The target is a bacterial HTH arsR-type domain-containing protein: MDPWVFERAARVIRVLGHPLRLRILESLEIGERNVADLQDELEANQAVISQQLAILRAEDVVAARRDGPRGYYRIIEPKVSHILDCIRQCDLPGRNDLIPLAGLAVLGAGVGDRSDGPDGPPGRRPHP

The starting binder is a nanobody (VHH): EVQLVESGGGLVQAGGSLRLSCVASGINVETNVMAWYRQPPGNERDWVATILRDRIGYADSVKGRFTVSRDNAKNTLYLQMNSLEPEDTATYYCWDLRSGIWGQGTLVTVSS

Co-folded model of the target and the binder:
């Protein structure tokens, strides 16, 4: 794979590593928005929205155009759509769901009983 | 290979209706961000509408008059244009965000 692909991808991923920027991008997936639209949808103030858009624009993730007195934004980085789709399609565990990964390992280890303790109680079940 | 082929453009009188189609191959219109854009003669390309799954967004200038829909089985995107006005005269393009591919465009001319 071309090293330039990794450098660009890393910059995009770094810029997307912010919850408000992800929400802005999700809104922009459905069409062009101006700052007032984003304020309404995301319940954030204008200065904060404008700051995040400037960050996205500086990395060529979004572009702006004028329509009279208003500036409208759209996504221009195709990787954003792939990343957001991955997020929507992934069945990400909640905080409490992390234990099932340990449960899978325990299930594999516990089939013969539970404990591998070196001197488990007589007559039972060591599990790892 | 990704291809987007628009059709259905033509000459129509003001107040009339027209339905545009965009047949896609190499992508999935059901899951991709798909959009309609238009380029009036001598002007920049303008956003018209975007569809992503069950969400649809429209430009203010067409809201209430234009409707985007899709047929997933035919992998086709539609633009129903009602109450057409001379200002709607443009070449209409289908666009897929993920591939960055544009269709060839279909010309819509609205005469007064």

The site spans the target's S27–R33 stretch, strand residues around I75, and a helical face bearing S81, H82 and D85. The binder starts with CDR1, CDR2 and framework W47 against the first stretch, and CDR3 against the rest. Numbering is sequential along each chain, not an antibody scheme.

All structures and binding changes here are computed, not measured. Each design mutates the baseline, the best binder so far.

## Design 1: CDR1 and CDR2

Q: Are V29→I and G57→R likely to make the binder stickier toward the target?

A: Yes, they are predicted to, and both enter the baseline. Binder position 29 makes no lasting contact either way. G57 only grazes the target's I30, whereas R57 packs against it and hydrogen-bonds to the target's S27 backbone. It also lies against the target's R33, despite their shared charge. Arginine's reach plausibly helps, but the mutations come together and the pose shifts.

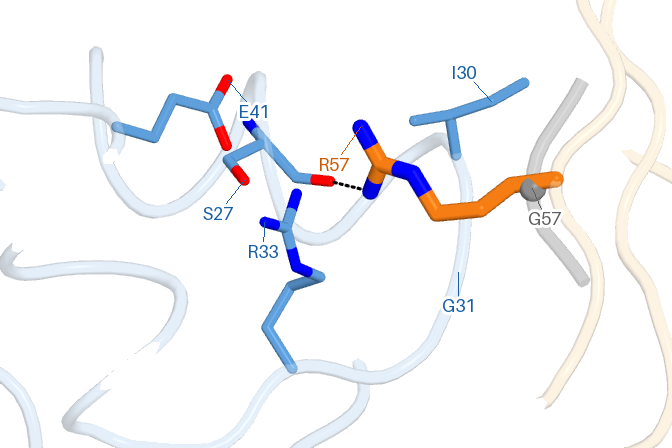
G57→R, with the old residue gray, the new one orange, and target residues including S27, I30 and R33 blue. Each close-up shows one of several predicted models, with close polar atoms joined by dashes; the discussion ignores those that don't recur across predictions.

## Design 2: positions 50 and 97

Q: Do T50→N and L97→F compromise binding?

A: Yes, predicted binding is badly compromised. In the baseline, T50 (CDR2) rests on the target's I30, and L97 (CDR3) on its I75 and S81. The variant has no reliable placement. Asparagine may be too polar or phenylalanine too bulky; this design cannot say which.

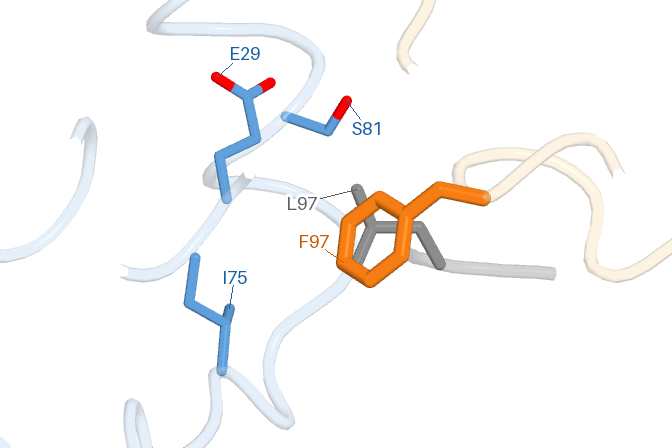
L97→F beside the target's E29, I75 and S81.

## Design 3: position 34

Q: Would M34→L in CDR1 be a gain or a loss for binding?

A: A predicted gain, and L34 joins the baseline. Neither side chain steadily touches the target, so contacts don't explain it. An effect on the nanobody's internal packing is one possibility.

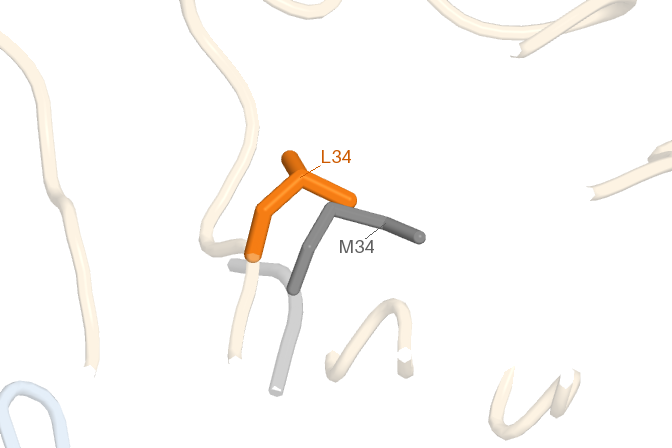
M34→L, with no target residue near enough to draw.

## Design 4: position 98

Q: Can R98→Y in CDR3 be regarded as beneficial for engaging the target?

A: No, it is predicted to be strongly detrimental. R98 forms a salt bridge with the target's D85 and a hydrogen bond with its S81. Tyrosine loses both, though it still packs on S81 and H82 and gains hydrogen bonds to H82. Pairing with D85 seems to outweigh arginine's awkward closeness to the target's positive R88.

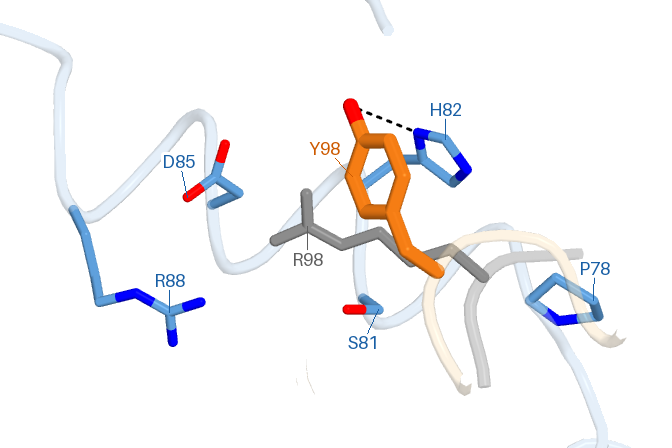
R98→Y with the target's S81, H82, D85 and R88.

## Design 5: position 57

Q: Could R57→Y give the binder a tighter hold?

A: No, the modelled hold is much looser. The binder no longer settles into a dependable pose. A rigid ring presumably cannot copy arginine, whose flexible chain lies along the target's I30 while reaching its S27 backbone.

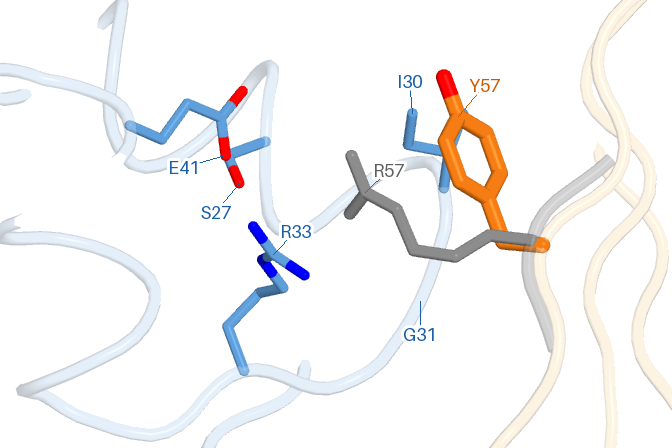
R57→Y overlaid on the earlier pose, near the target's S27, I30 and R33.

## Design 6: CDR2 and CDR3

Q: Are I51→V, R53→S and L97→M likely to make the binder stickier?

A: Yes, the prediction is stickier, and all three carry forward. Position 51 has no lasting target contact, and S53 gives up only glancing contact with the target's D85 and Q89. M97 keeps leucine's packing on the target's I75 and S81 and also reaches its E29. Meanwhile, the binder's R98 gains a salt bridge to E29 and a backbone hydrogen bond with the target's H82. Flexible methionine may fit better, but the credit belongs to the trio.

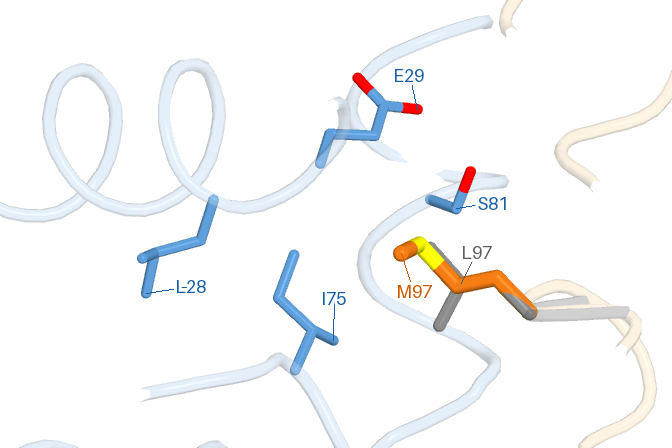
L97→M among the target's L28, E29, I75 and S81.

## Design 7: positions 33, 57 and 99

Q: Do V33→T, R57→I and S99→T compromise binding?

A: Yes, severely in the prediction, which finds no trustworthy pose. The binder's V33 (CDR1) normally packs on the target's E29, while S99 (CDR3) just brushes its P78. Isoleucine at 57 cannot make arginine's side-chain hydrogen bond, a plausible cause among three changes.

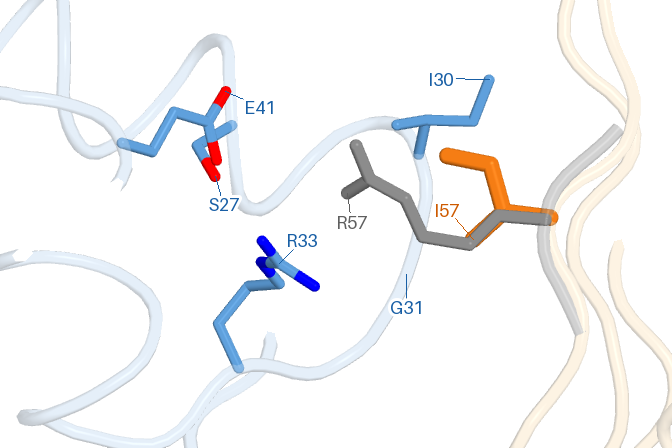
R57→I placed on the earlier pose, with the target's S27, I30 and R33.

## Design 8: positions 55 and 98

Q: Would R55→N and R98→K be a gain or a loss?

A: A large predicted loss, with no convincing placement. R55 (CDR2) normally lies on the target's I30, and asparagine offers less packing surface. Lysine keeps the charge at 98 but lacks arginine's broad tip, which may be needed to bridge the target's E29 and D85. Either mutation could be responsible.

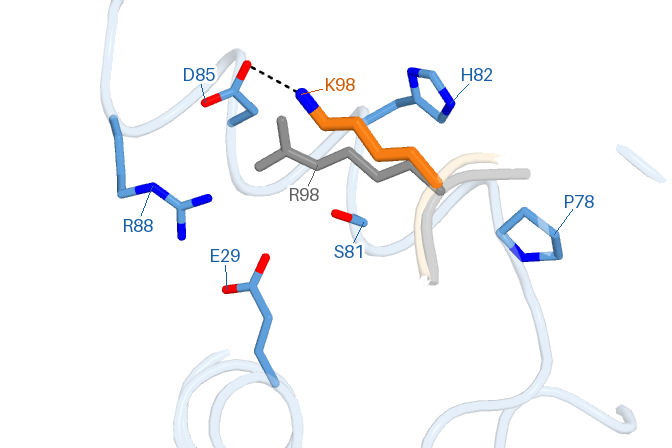
R98→K with the target's E29, S81, H82 and D85.

## Design 9: all three CDRs

Q: Can V33→F, R57→G and S99→A be regarded as beneficial?

A: No, they are computed to be highly detrimental, and the pose becomes uncertain. Phenylalanine may crowd the target's E29, glycine removes the side chain that reached its S27, and alanine alters a marginal contact with its P78. Their effects can't be separated.

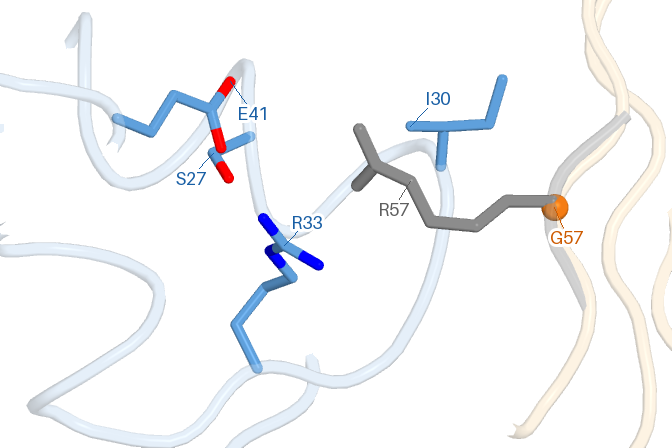
R57→G superposed on the earlier pose, near the target's S27, I30 and R33.

## Design 10: position 100

Q: Could G100→I in CDR3 tighten the hold?

A: No, the expected hold is far looser. Isoleucine packs on the target's P78, which glycine scarcely meets, but the binder's framework Y37 loses its packing on the target's R74. The loop may need glycine's small size or flexibility.

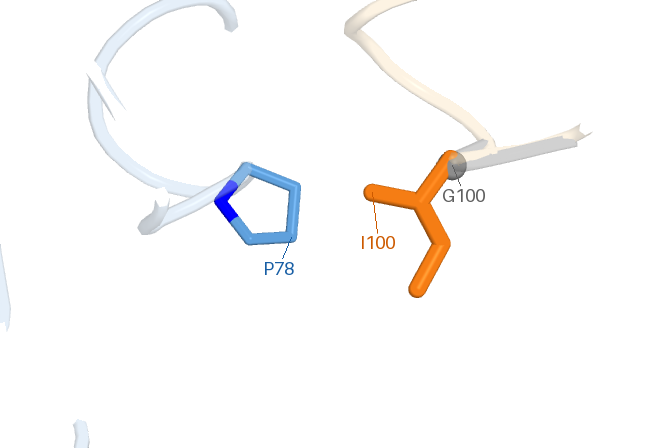
G100→I by the target's P78, with the old binder laid onto the new pose.

## Design 11: CDR1 and CDR3

Q: Are N28→I, L34→M and M97→R likely to make the binder stickier?

A: No, it is predicted to be much less sticky, without a reliable pose. Binder positions 28 and 34 have no lasting target contact in the baseline, though L34→M undoes an earlier gain. Arginine at 97 may also hurt by bringing charge where methionine meets the target's hydrophobic I75.

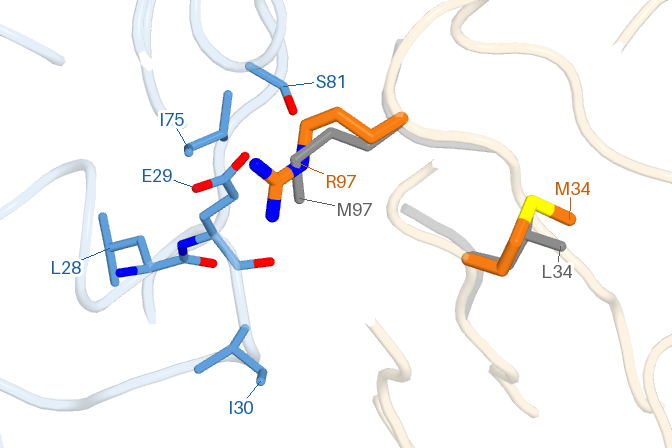
M97→R and L34→M on the earlier pose, with the target's E29, I75 and S81.

## Design 12: positions 56 and 57

Q: Do I56→M and R57→G in CDR2 compromise binding?

A: Yes, computed binding suffers heavily. Position 56 skims the target's I30 with either side chain. G57 merely grazes I30 and loses the contacts with the target's S27 and R33, while the binder's R98 loses its bridge to the target's E29. Removing R57 is the likelier cause, and its effect may spread across the interface.

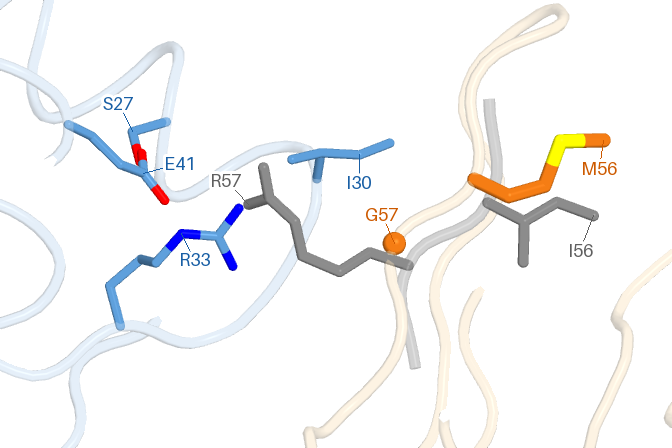
R57→G and I56→M near the target's S27, I30 and R33.

## Design 13: positions 98 and 99

Q: Would R98→H and S99→L be a gain or a loss?

A: A large modelled loss. Histidine still packs on the target's S81, H82 and D85 and hydrogen-bonds to D85, but both salt bridges vanish, as expected for a shorter, mostly neutral side chain. L99 remains at the fringe of the target's P78. The binder's R57 also loses its bond to the target's S27, suggesting that the two arginines support each other.

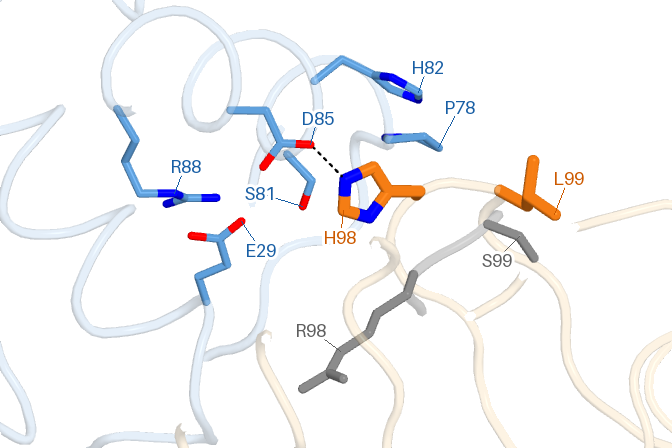
R98→H and S99→L with the target's E29, P78, H82 and D85.

## Design 14: position 50

Q: Can T50→L be regarded as beneficial?

A: No, it is predicted to be very detrimental, leaving no dependable pose. Leucine might seem a natural partner for the target's I30. But both replacements tried here are larger than threonine, so space may be tight.

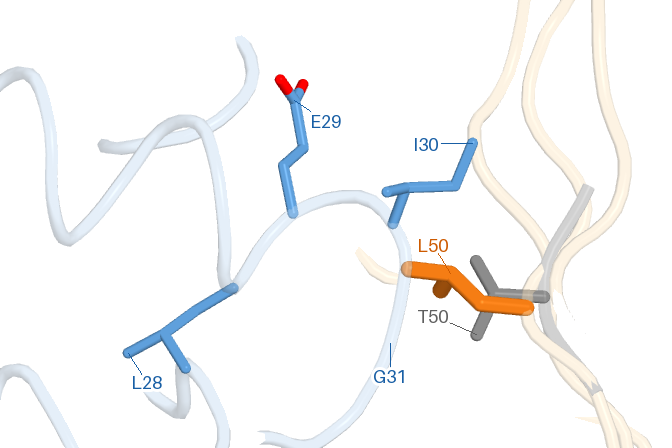
T50→L overlaid on the earlier pose, beside the target's E29, I30 and G31.

## Design 15: position 57

Q: Could R57→P give a tighter hold?

A: No, the predicted hold is much looser. Proline packs on the target's I30, but in a different pose and without the hydrogen bond to its S27 backbone. Hydrophobic contact alone appears insufficient here.

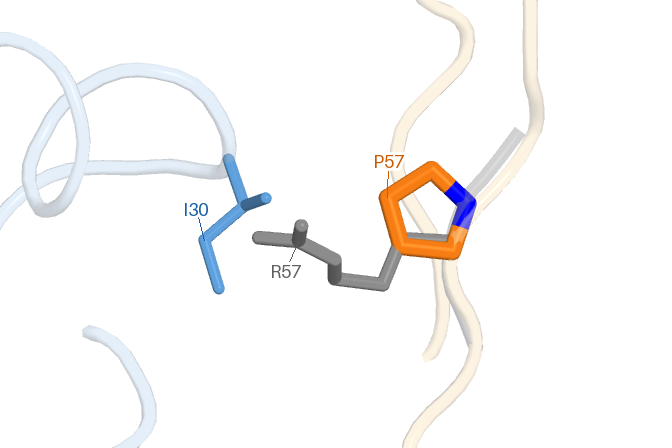
R57→P by the target's I30, with the old binder placed on the new pose.

## Design 16: positions 57 and 97

Q: Are R57→G and M97→L likely to make the binder stickier?

A: No, far less sticky in the model. Both restore starting residues. G57 loses the bond to the target's S27, L97 keeps the target's I75 and S81 but not E29, and the binder's R98 loses its backbone hydrogen bond with the target's H82. The other accepted mutations evidently cannot compensate.

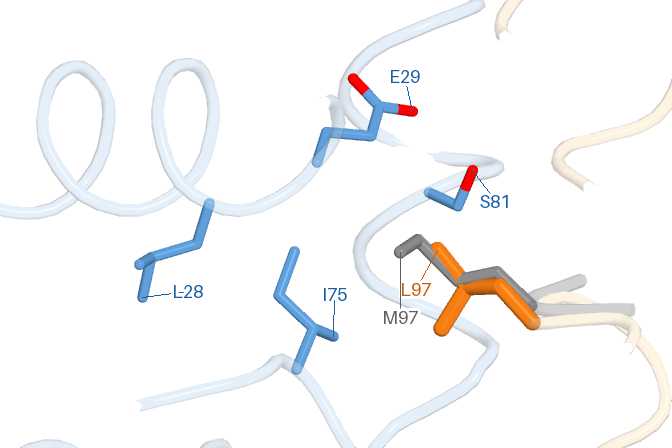
M97→L among the target's L28, E29, I75 and S81.

## What the target favors

Design 6 is the best overall, carrying V29→I, M34→L, I51→V, R53→S, G57→R and L97→M. Its predicted binding is far better than the start's, with moderate confidence in the interface.

Its sequence is: EVQLVESGGGLVQAGGSLRLSCVASGINIETNVLAWYRQPPGNERDWVATVLSDRIRYADSVKGRFTVSRDNAKNTLYLQMNSLEPEDTATYYCWDMRSGIWGQGTLVTVSS

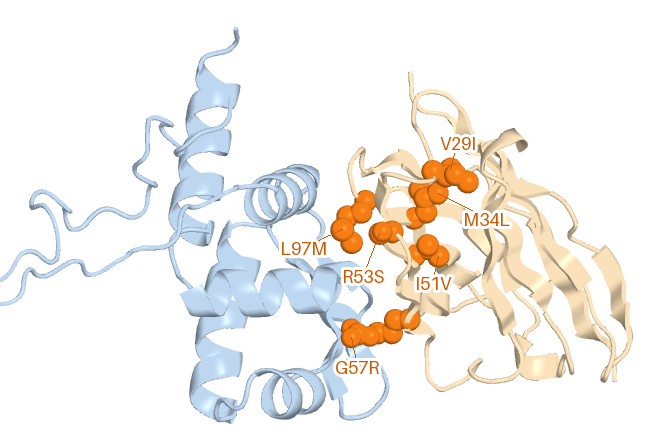
The final complex, with the target pale blue, the binder pale orange and the changed side chains as orange spheres.

The predictions favor two binder arginines. R57 packs on the target's I30 and bonds to its S27 backbone, while R98 bridges its E29 and D85. Every design replacing either fares much worse, even though each sits near a positive target residue.

They also favor compact T50 against the target's I30, leucine at binder position 34, and a flexible nonpolar side chain at 97 against the target's I75, with methionine supported only in combination. The binder's V33, L52 and R55 add packing on the target's E29 or I30. In the framework, Y37 and W47 meet the target's E32, and D46 pairs with its R65, though none of these three is varied.

The predictions argue against added bulk at binder positions 50 and 100 and, more tentatively, against an aromatic or charged residue at 97. Above all, they disfavor trading either arginine's polar contacts for packing alone.